Mutations in a minibinder against ThiS

The target was the bacterial sulfur carrier protein ThiS.

Target sequence: MKLRINGQFMDLDEKAITTVEDLLHSLDLGVKTVVVERNQEILLKEQHAATPVKDGDTIEIVHFVGGG

Starting binder sequence: DNIIHYLIGDFSVIAKGNRYNFSIYAYEDGKNYALQVDVFDERKGELYPYPVVFNQSKVKSLNDAKKFIQSPRFLEALKKEFGLDYFKIKLQ

Structure prediction before any mutation:
Amino acid sequence: MKLRINGQFMDLDEKAITTVEDLLHSLDLGVKTVVVERNQEILLKEQHAATPVKDGDTIEIVHFVGGG
Amino acid sequence: DNIIHYLIGDFSVIAKGNRYNFSIYAYEDGKNYALQVDVFDERKGELYPYPVVFNQSKVKSLNDAKKFIQSPRFLEALKKEFGLDYFKIKLQ
């Protein structure tokens, strides 16, 4: 499965990663405060677990590097 | 590092009897612009830098950066990270 994440292509295991929540965990962002936009739609936090990721999706993730 | 940081927006909030000053900087990063939010805690007199992770590929000018910091995804990220209720970014 190939996603475009913040303008970069990533090849991901579609057996391990099926939802936006799975994707965030795989990027070590599972506990981090983030804003996710999938295919130009901003997701509510409660939508992450129920929102699938699919081959060819464009994902934008906005967050801050904590503790600077 | 001799990277010029351009102030593109700022605002202040008052929380728990303290003023926090937010300064949003853009700086060149190859063909694109990167962003950093500096938060100044007036009570402590301390500055805390927060680099922003985002899709830089569409931010190729200071004007693009100014548009991005007004975008819903950036404003929501600021609100969530810093627990803000109301704020309005003053563009520079």

Every structure and binding effect described here was computed, and none was measured.

1. E76L replaced a glutamate on the binder's second helix that lay against target Val35. The modelled interface improved, and the mutant became the incumbent, the design on which further mutations were made. Leu76 touched the same valine. A leucine probably suited this nonpolar neighbour better because it could cover it without drawing a charged group away from water.

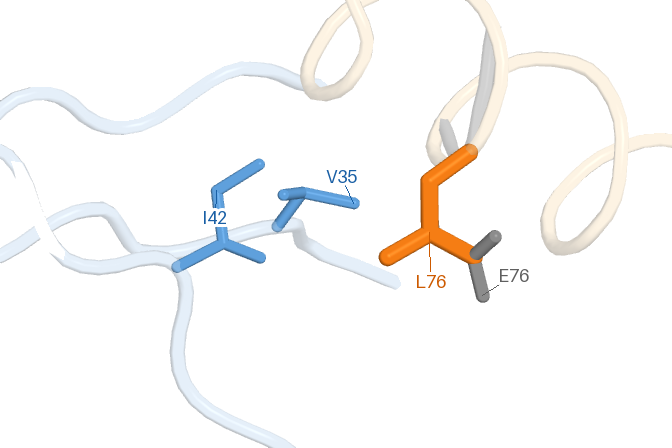
E76L beside target Val35 and Ile42, with the old side chain in gray, the new one in orange and target residues in blue. These views use one predicted model apiece and draw its polar contacts as dashes; the text counts only contacts that most of the models share.

2. E81R+F82V changed two residues of the second helix, both of which rested on target Phe64. Predicted affinity decreased sharply. The mutant could not be placed reliably on the target, so its contacts were unknown. Either the reversed charge or the loss of an aromatic ring might have disturbed the packing around Phe64, and this pair could not distinguish them.

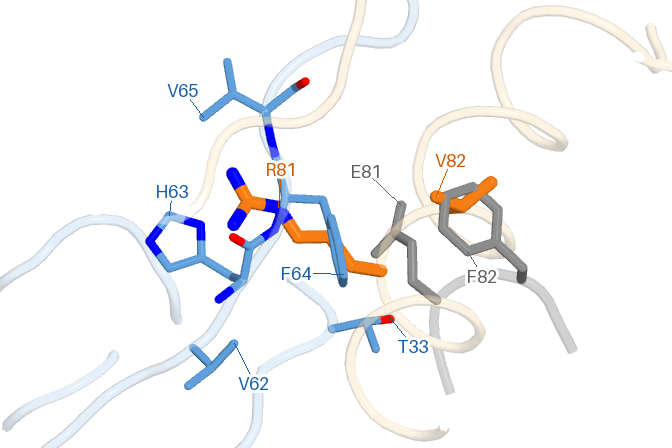
E81R+F82V laid onto the earlier design's pose, near target Thr33, His63, Phe64 and Val65.

3. V53P+K80L altered binder Val53, which lay on the fourth strand and formed a backbone hydrogen bond with target His63, and Lys80, which grazed target Thr33, Val34, Val35 and Lys45 from the second helix. The mutant underperformed badly in silico. Pro53 touched His63 and Val65 of the target but lacked the hydrogen bond, while Leu80 stayed peripheral. Binder Asn55 and Lys58 also lost their polar links to target Glu60. Proline has no amide hydrogen to donate, so broken strand pairing was the likely cause, although V53P was not tested alone.

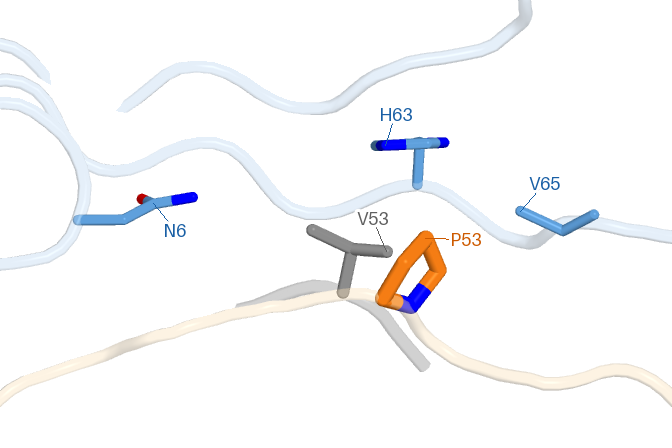
V53P with target Asn6, His63 and Val65.

4. R73K exchanged an arginine on the second helix that formed salt bridges with target Glu37 and Glu60 and leaned on Ile42 and Val62. Predicted affinity increased, and the mutation was carried forward. Lys73 preserved all these interactions and also packed against Glu37. Its slimmer tip may have fitted more easily between the two carboxylates while supplying the same positive charge.

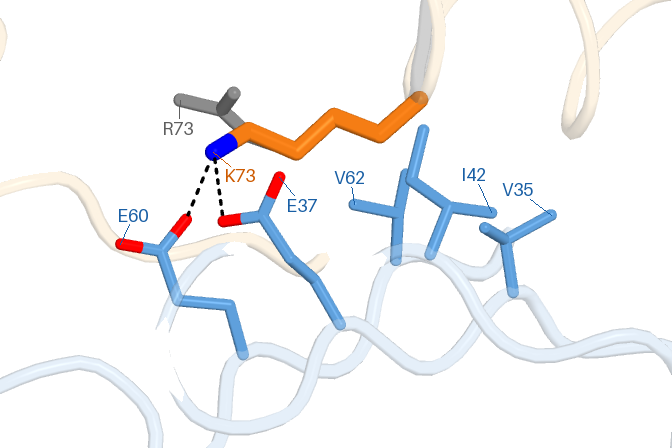
R73K among target Glu37, Ile42, Glu60 and Val62.

5. F68W enlarged a phenylalanine on the binder's first helix that only brushed target Val62. The modelled interface deteriorated severely, and no dependable binding arrangement emerged. So slight an original contact did not explain so large an effect. Possibly the bigger indole ring crowded the binder's own core and displaced its binding surface.

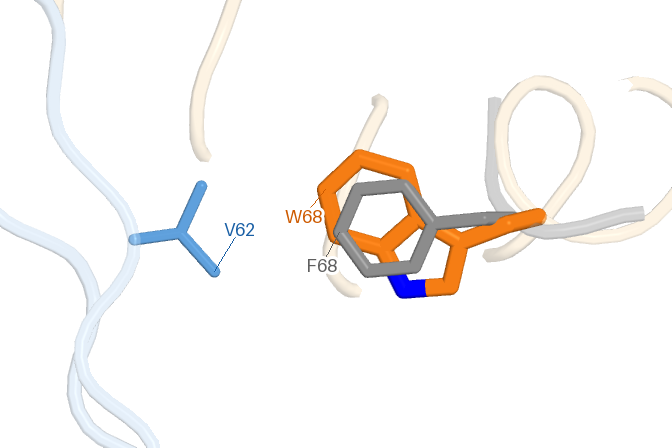
F68W superimposed on the earlier design's pose, beside target Val62.

6. P49V replaced a proline on the fourth strand that made marginal contact with target Val65. Predicted affinity was essentially unchanged, and the incumbent stayed. Val49 formed a backbone hydrogen bond with target Gly67, which binder Tyr48 now touched too, while binder Pro51 lost its packing against Val65. The gains may have been offset by that loss, or worth little on the target's presumably flexible glycine tail.

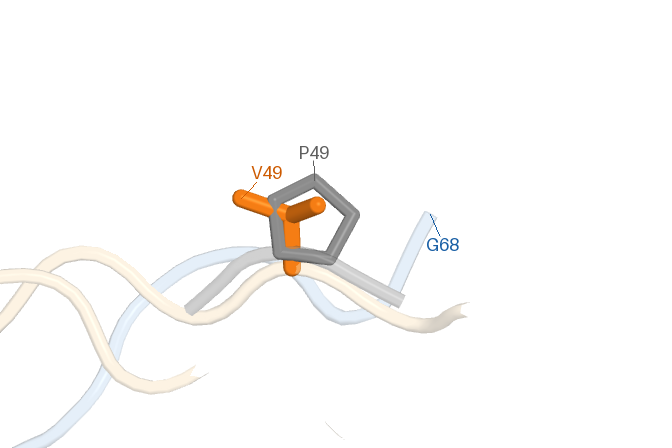
P49V near target Gly68.

7. E81R, this time alone, reversed the charge of the binder glutamate lying against target Phe64. The mutant fell far short of the incumbent in silico, and its position on the target was too uncertain to read contacts from. Arginine was thus sufficient for a loss like that of mutant 2, leaving the effect of F82V unknown. Its length, its charge or both were probably ill suited to the space beside Phe64.

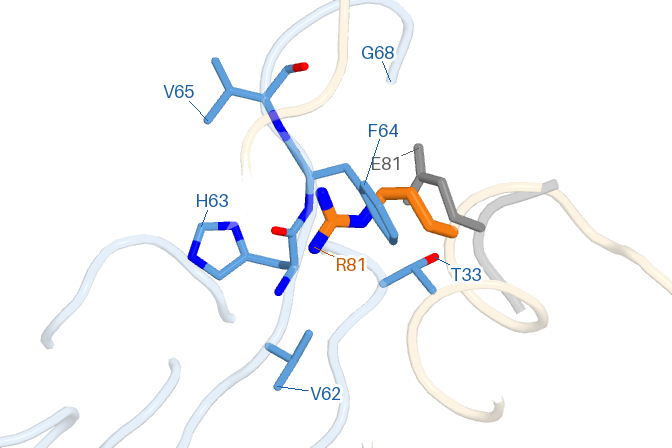
E81R laid onto the earlier design's pose, with target Thr33, Phe64, Val65 and Gly68.

8. P49V+K80L combined changes to binder Pro49, at the fringe of target Val65, and Lys80, which in the incumbent rested on target Thr33. The modelled interface improved, and both mutations entered the incumbent. Val49 only skimmed Val65, as Leu80 did target Thr33, Val34 and Val35. Binder Glu81, however, gained packing with target Gly67 and a hydrogen bond to the backbone of Gly68, while binder Tyr50 lost contact with Gly67. Since P49V alone had been neutral, the gain appeared to require K80L, by itself or in combination. Removing the neighbouring positive charge may have freed Glu81 to engage the tail.

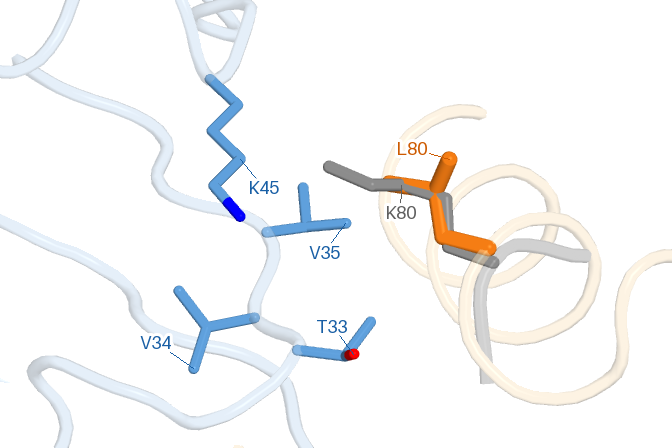
K80L beside target Thr33, Val34, Val35 and Lys45.

9. F54Y added a hydroxyl to a binder loop residue in light contact with target Asn6, Ile61 and Val62. The mutant performed about as well as the incumbent in silico and was not retained. Tyr54 had the same faint contacts, suggesting that the hydroxyl found neither a partner nor an obstacle.

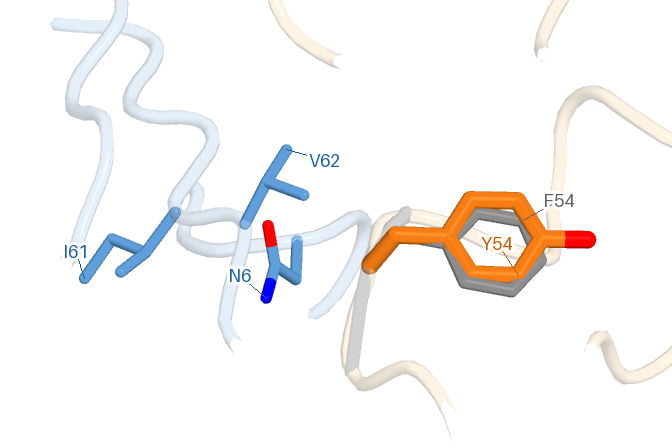
F54Y with target Asn6, Ile61 and Val62.

10. A77V enlarged an alanine on the second helix that nestled against target Val35, Val62 and Phe64. There was no clear change in predicted affinity, so alanine remained. Val77 additionally reached target Val34, binder Phe54 and Phe68 settled against target Val62, and binder Glu81 met target Thr33. The patch apparently had room for a slightly larger nonpolar group, but the extra contacts brought no evident benefit.

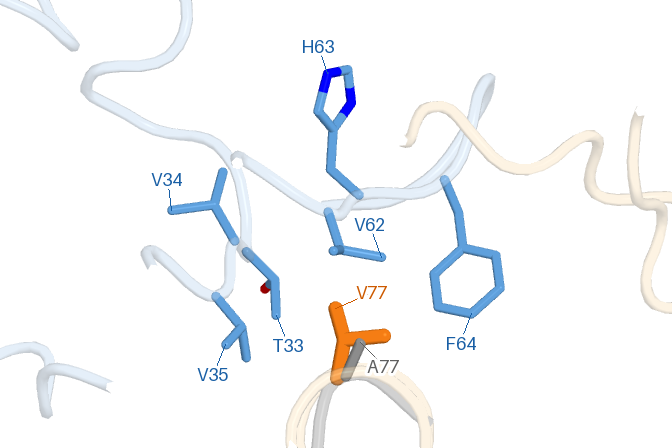
A77V among target Val34, Val35, Val62 and Phe64.

11. P72I+E81D changed two positions on the second helix: Pro72 grazed target Ile42, and Glu81 engaged target Phe64, Gly67 and Gly68. Predicted affinity decreased. Ile72 packed against Ile42, and Asp81 kept the glutamate's contacts. Elsewhere, binder Tyr50 regained Gly67, and binder Lys58 lost its salt bridge to target Glu60. Reaching the same partners with a shorter acid might have shifted the binder, but neither mutation could be blamed individually.

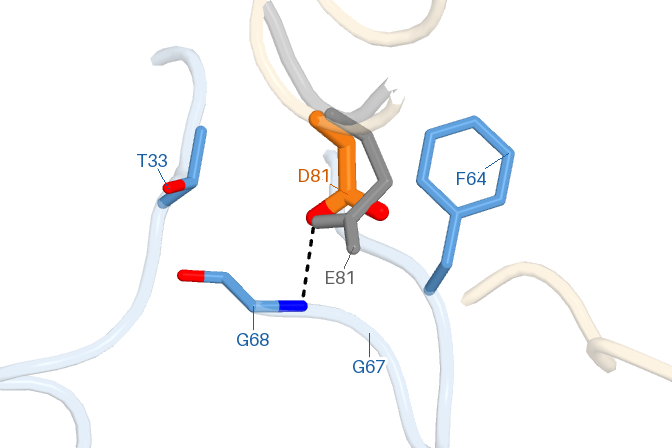
E81D with target Thr33, Phe64, Gly67 and Gly68.

12. N55L replaced a binder loop asparagine that touched target Asn6 and Glu60 and was hydrogen bonded to the latter. The mutant underperformed in silico. Leu55 kept both neighbours but lost the bond, and binder Glu81 let go of target Gly67 and Gly68 as binder Tyr50 met Gly67. A hydrocarbon side chain probably shielded the Glu60 carboxylate from water without offering it a polar partner.

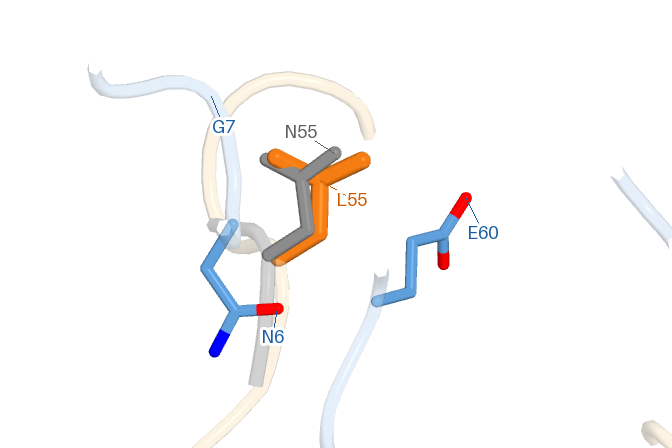
N55L beside target Asn6, Gly7 and Glu60.

13. N55F+E81H put rings at two binder positions that formed hydrogen bonds, Asn55 with target Glu60 and Glu81 with target Gly68. A large decrease in predicted affinity followed. Phe55 lay against target Asn6, Gly7 and Glu60, while His81 retained only target Phe64. The loss of both hydrogen bonds was a plausible explanation, though each mutation's share was unresolved.

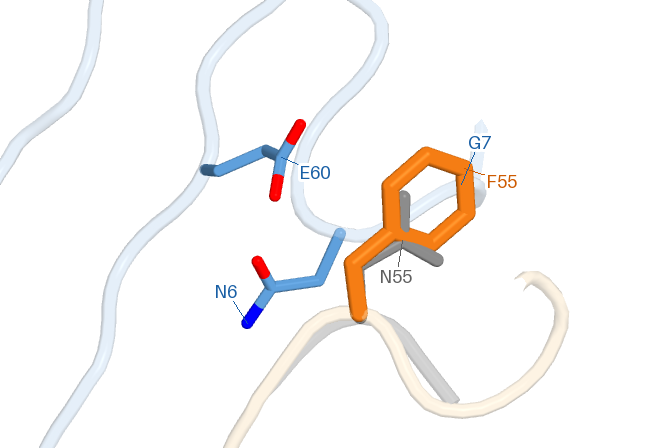
N55F with target Asn6, Gly7 and Glu60.

14. S57T+F74M altered a binder loop serine that just reached target Gly7 and a phenylalanine on the second helix that packed against target Phe64. The modelled interface neither improved nor deteriorated appreciably, and the incumbent stood. Thr57 brushed target Asn6 and Gly7, and Met74 maintained the contact with Phe64. Position 74 therefore seemed to need nonpolar bulk more than an aromatic ring, unless the two effects had cancelled.

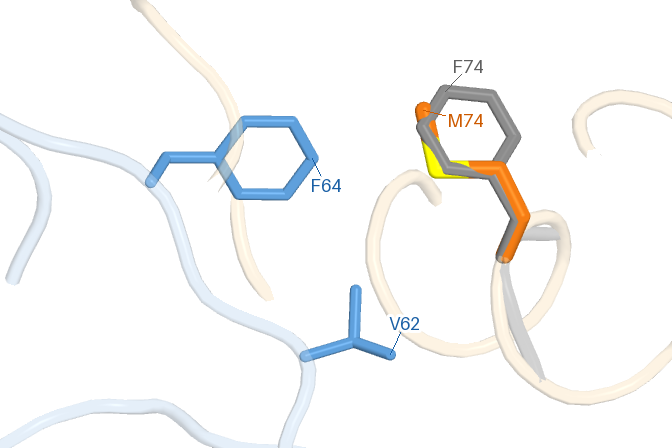
F74M beside target Val62 and Phe64.

15. N55D+L75Q changed the binder asparagine bonded to target Glu60, along with a leucine on the second helix that had no consistent target contact. Predicted affinity stayed about level, and neither mutation was kept. Asp55 bonded to Glu60 through its own backbone, and Gln75 found no stable partner on the target. Binder Ser57 gained a hydrogen bond to target Arg4, Lys58 lost its salt bridge, and Lys73 shifted some packing from target Val62 to Glu60. The rearranged polar contacts may have compensated for bringing two acids together.

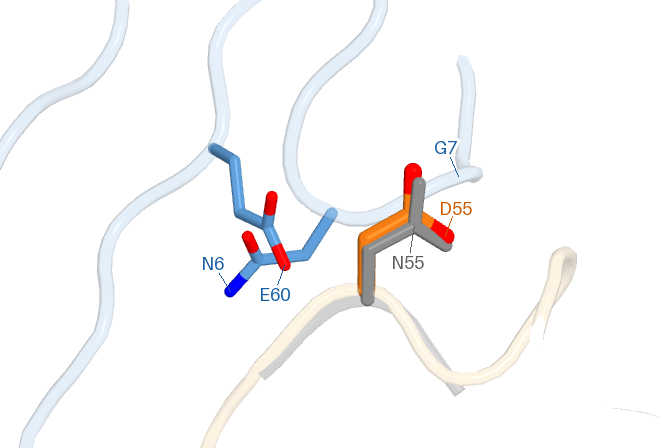
N55D near target Asn6, Gly7 and Glu60.

16. V53S put a small polar residue at the binder strand position paired with target His63. The mutant roughly matched the incumbent in silico and did not replace it. Ser53 preserved both the packing and the backbone hydrogen bond. Set beside the proline of mutant 3, this suggested that the backbone mattered more here than the side chain.

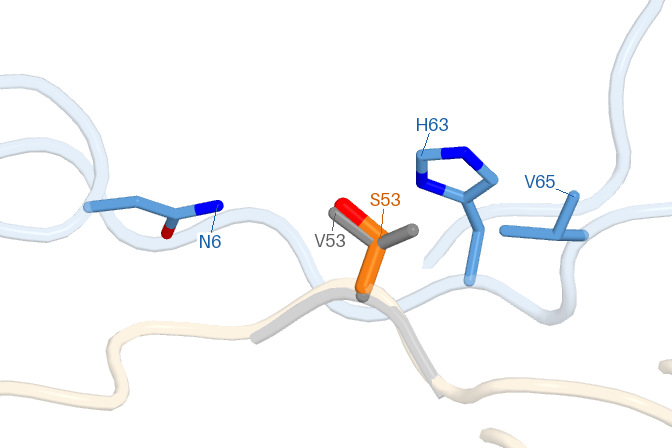
V53S with target Asn6, His63 and Val65.

17. A77R substituted arginine for the binder alanine facing target Val35, Val62 and Phe64. The modelled interface deteriorated drastically, leaving no trustworthy model of the complex. A site that had accepted valine probably could not accommodate a much longer side chain, or its charge among nonpolar neighbours.

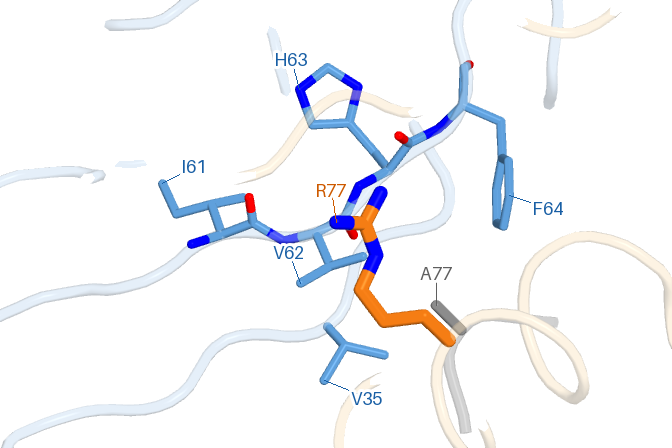
A77R overlaid on the earlier design's pose, among target Val35, Val62 and Phe64.

18. P72V replaced the proline on the second helix that lightly touched target Ile42. Predicted affinity hardly moved, and proline was retained. Val72 packed against Ile42, a contact that was perhaps too peripheral to matter. This hinted that E81D had caused the loss in mutant 11, although valine and isoleucine need not behave alike.

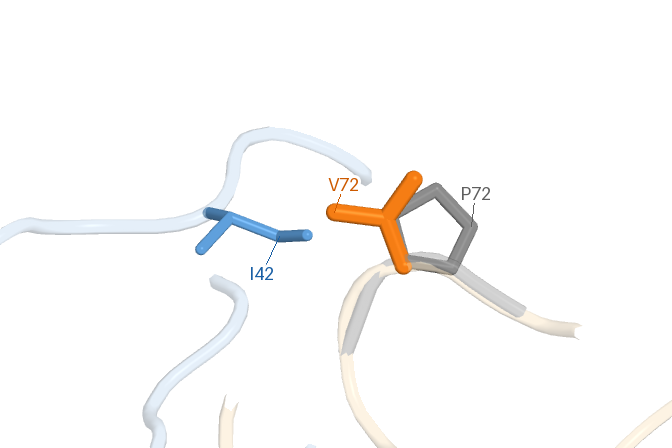
P72V beside target Ile42.

The best design overall was mutant 8, which carried P49V+R73K+E76L+K80L. It far outperformed the starting binder in silico, and its interface was predicted with confidence.

Final binder sequence: DNIIHYLIGDFSVIAKGNRYNFSIYAYEDGKNYALQVDVFDERKGELYVYPVVFNQSKVKSLNDAKKFIQSPKFLLALKLEFGLDYFKIKLQ

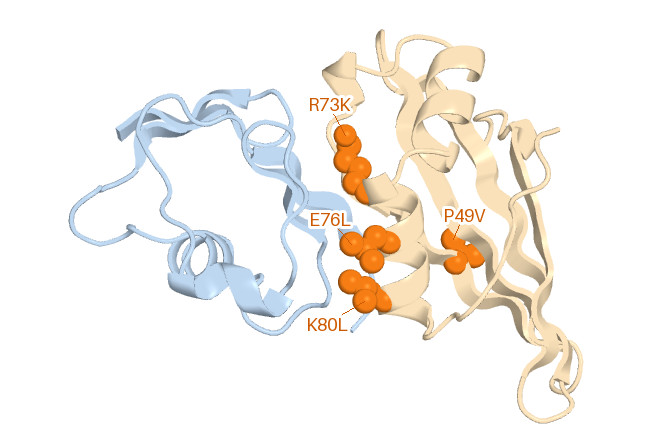
The whole final complex, with the target in pale blue, the binder in pale orange and the side chains of P49V+R73K+E76L+K80L as orange spheres.

The predictions favored a binder that paired a strand with ThiS and surrounded its Phe64. Binder Pro51 and Val53 made the backbone hydrogen bonds, to target Val65 and His63 respectively, and serine also served at position 53. Binder Val37, Tyr50, Val52, Phe74, Ala77, Leu78 and Phe82 gave Phe64 a largely nonpolar setting. Near target Val35, the preference was for leucine at binder position 76, a small nonpolar residue at 77 and leucine at 80, at least when accompanied by Val49.

Around this core, the predictions favored matched polar groups: lysine at binder position 73 between target Glu37 and Glu60, a small polar residue at 55 beside Glu60, and glutamate at 81 reaching the target's glycine tail. They disfavored arginine at binder position 77 or 81, tryptophan at 68 and leucine at 55. Proline at 53, phenylalanine at 55 and aspartate or histidine at 81 also looked best avoided, although that evidence came only from double mutants.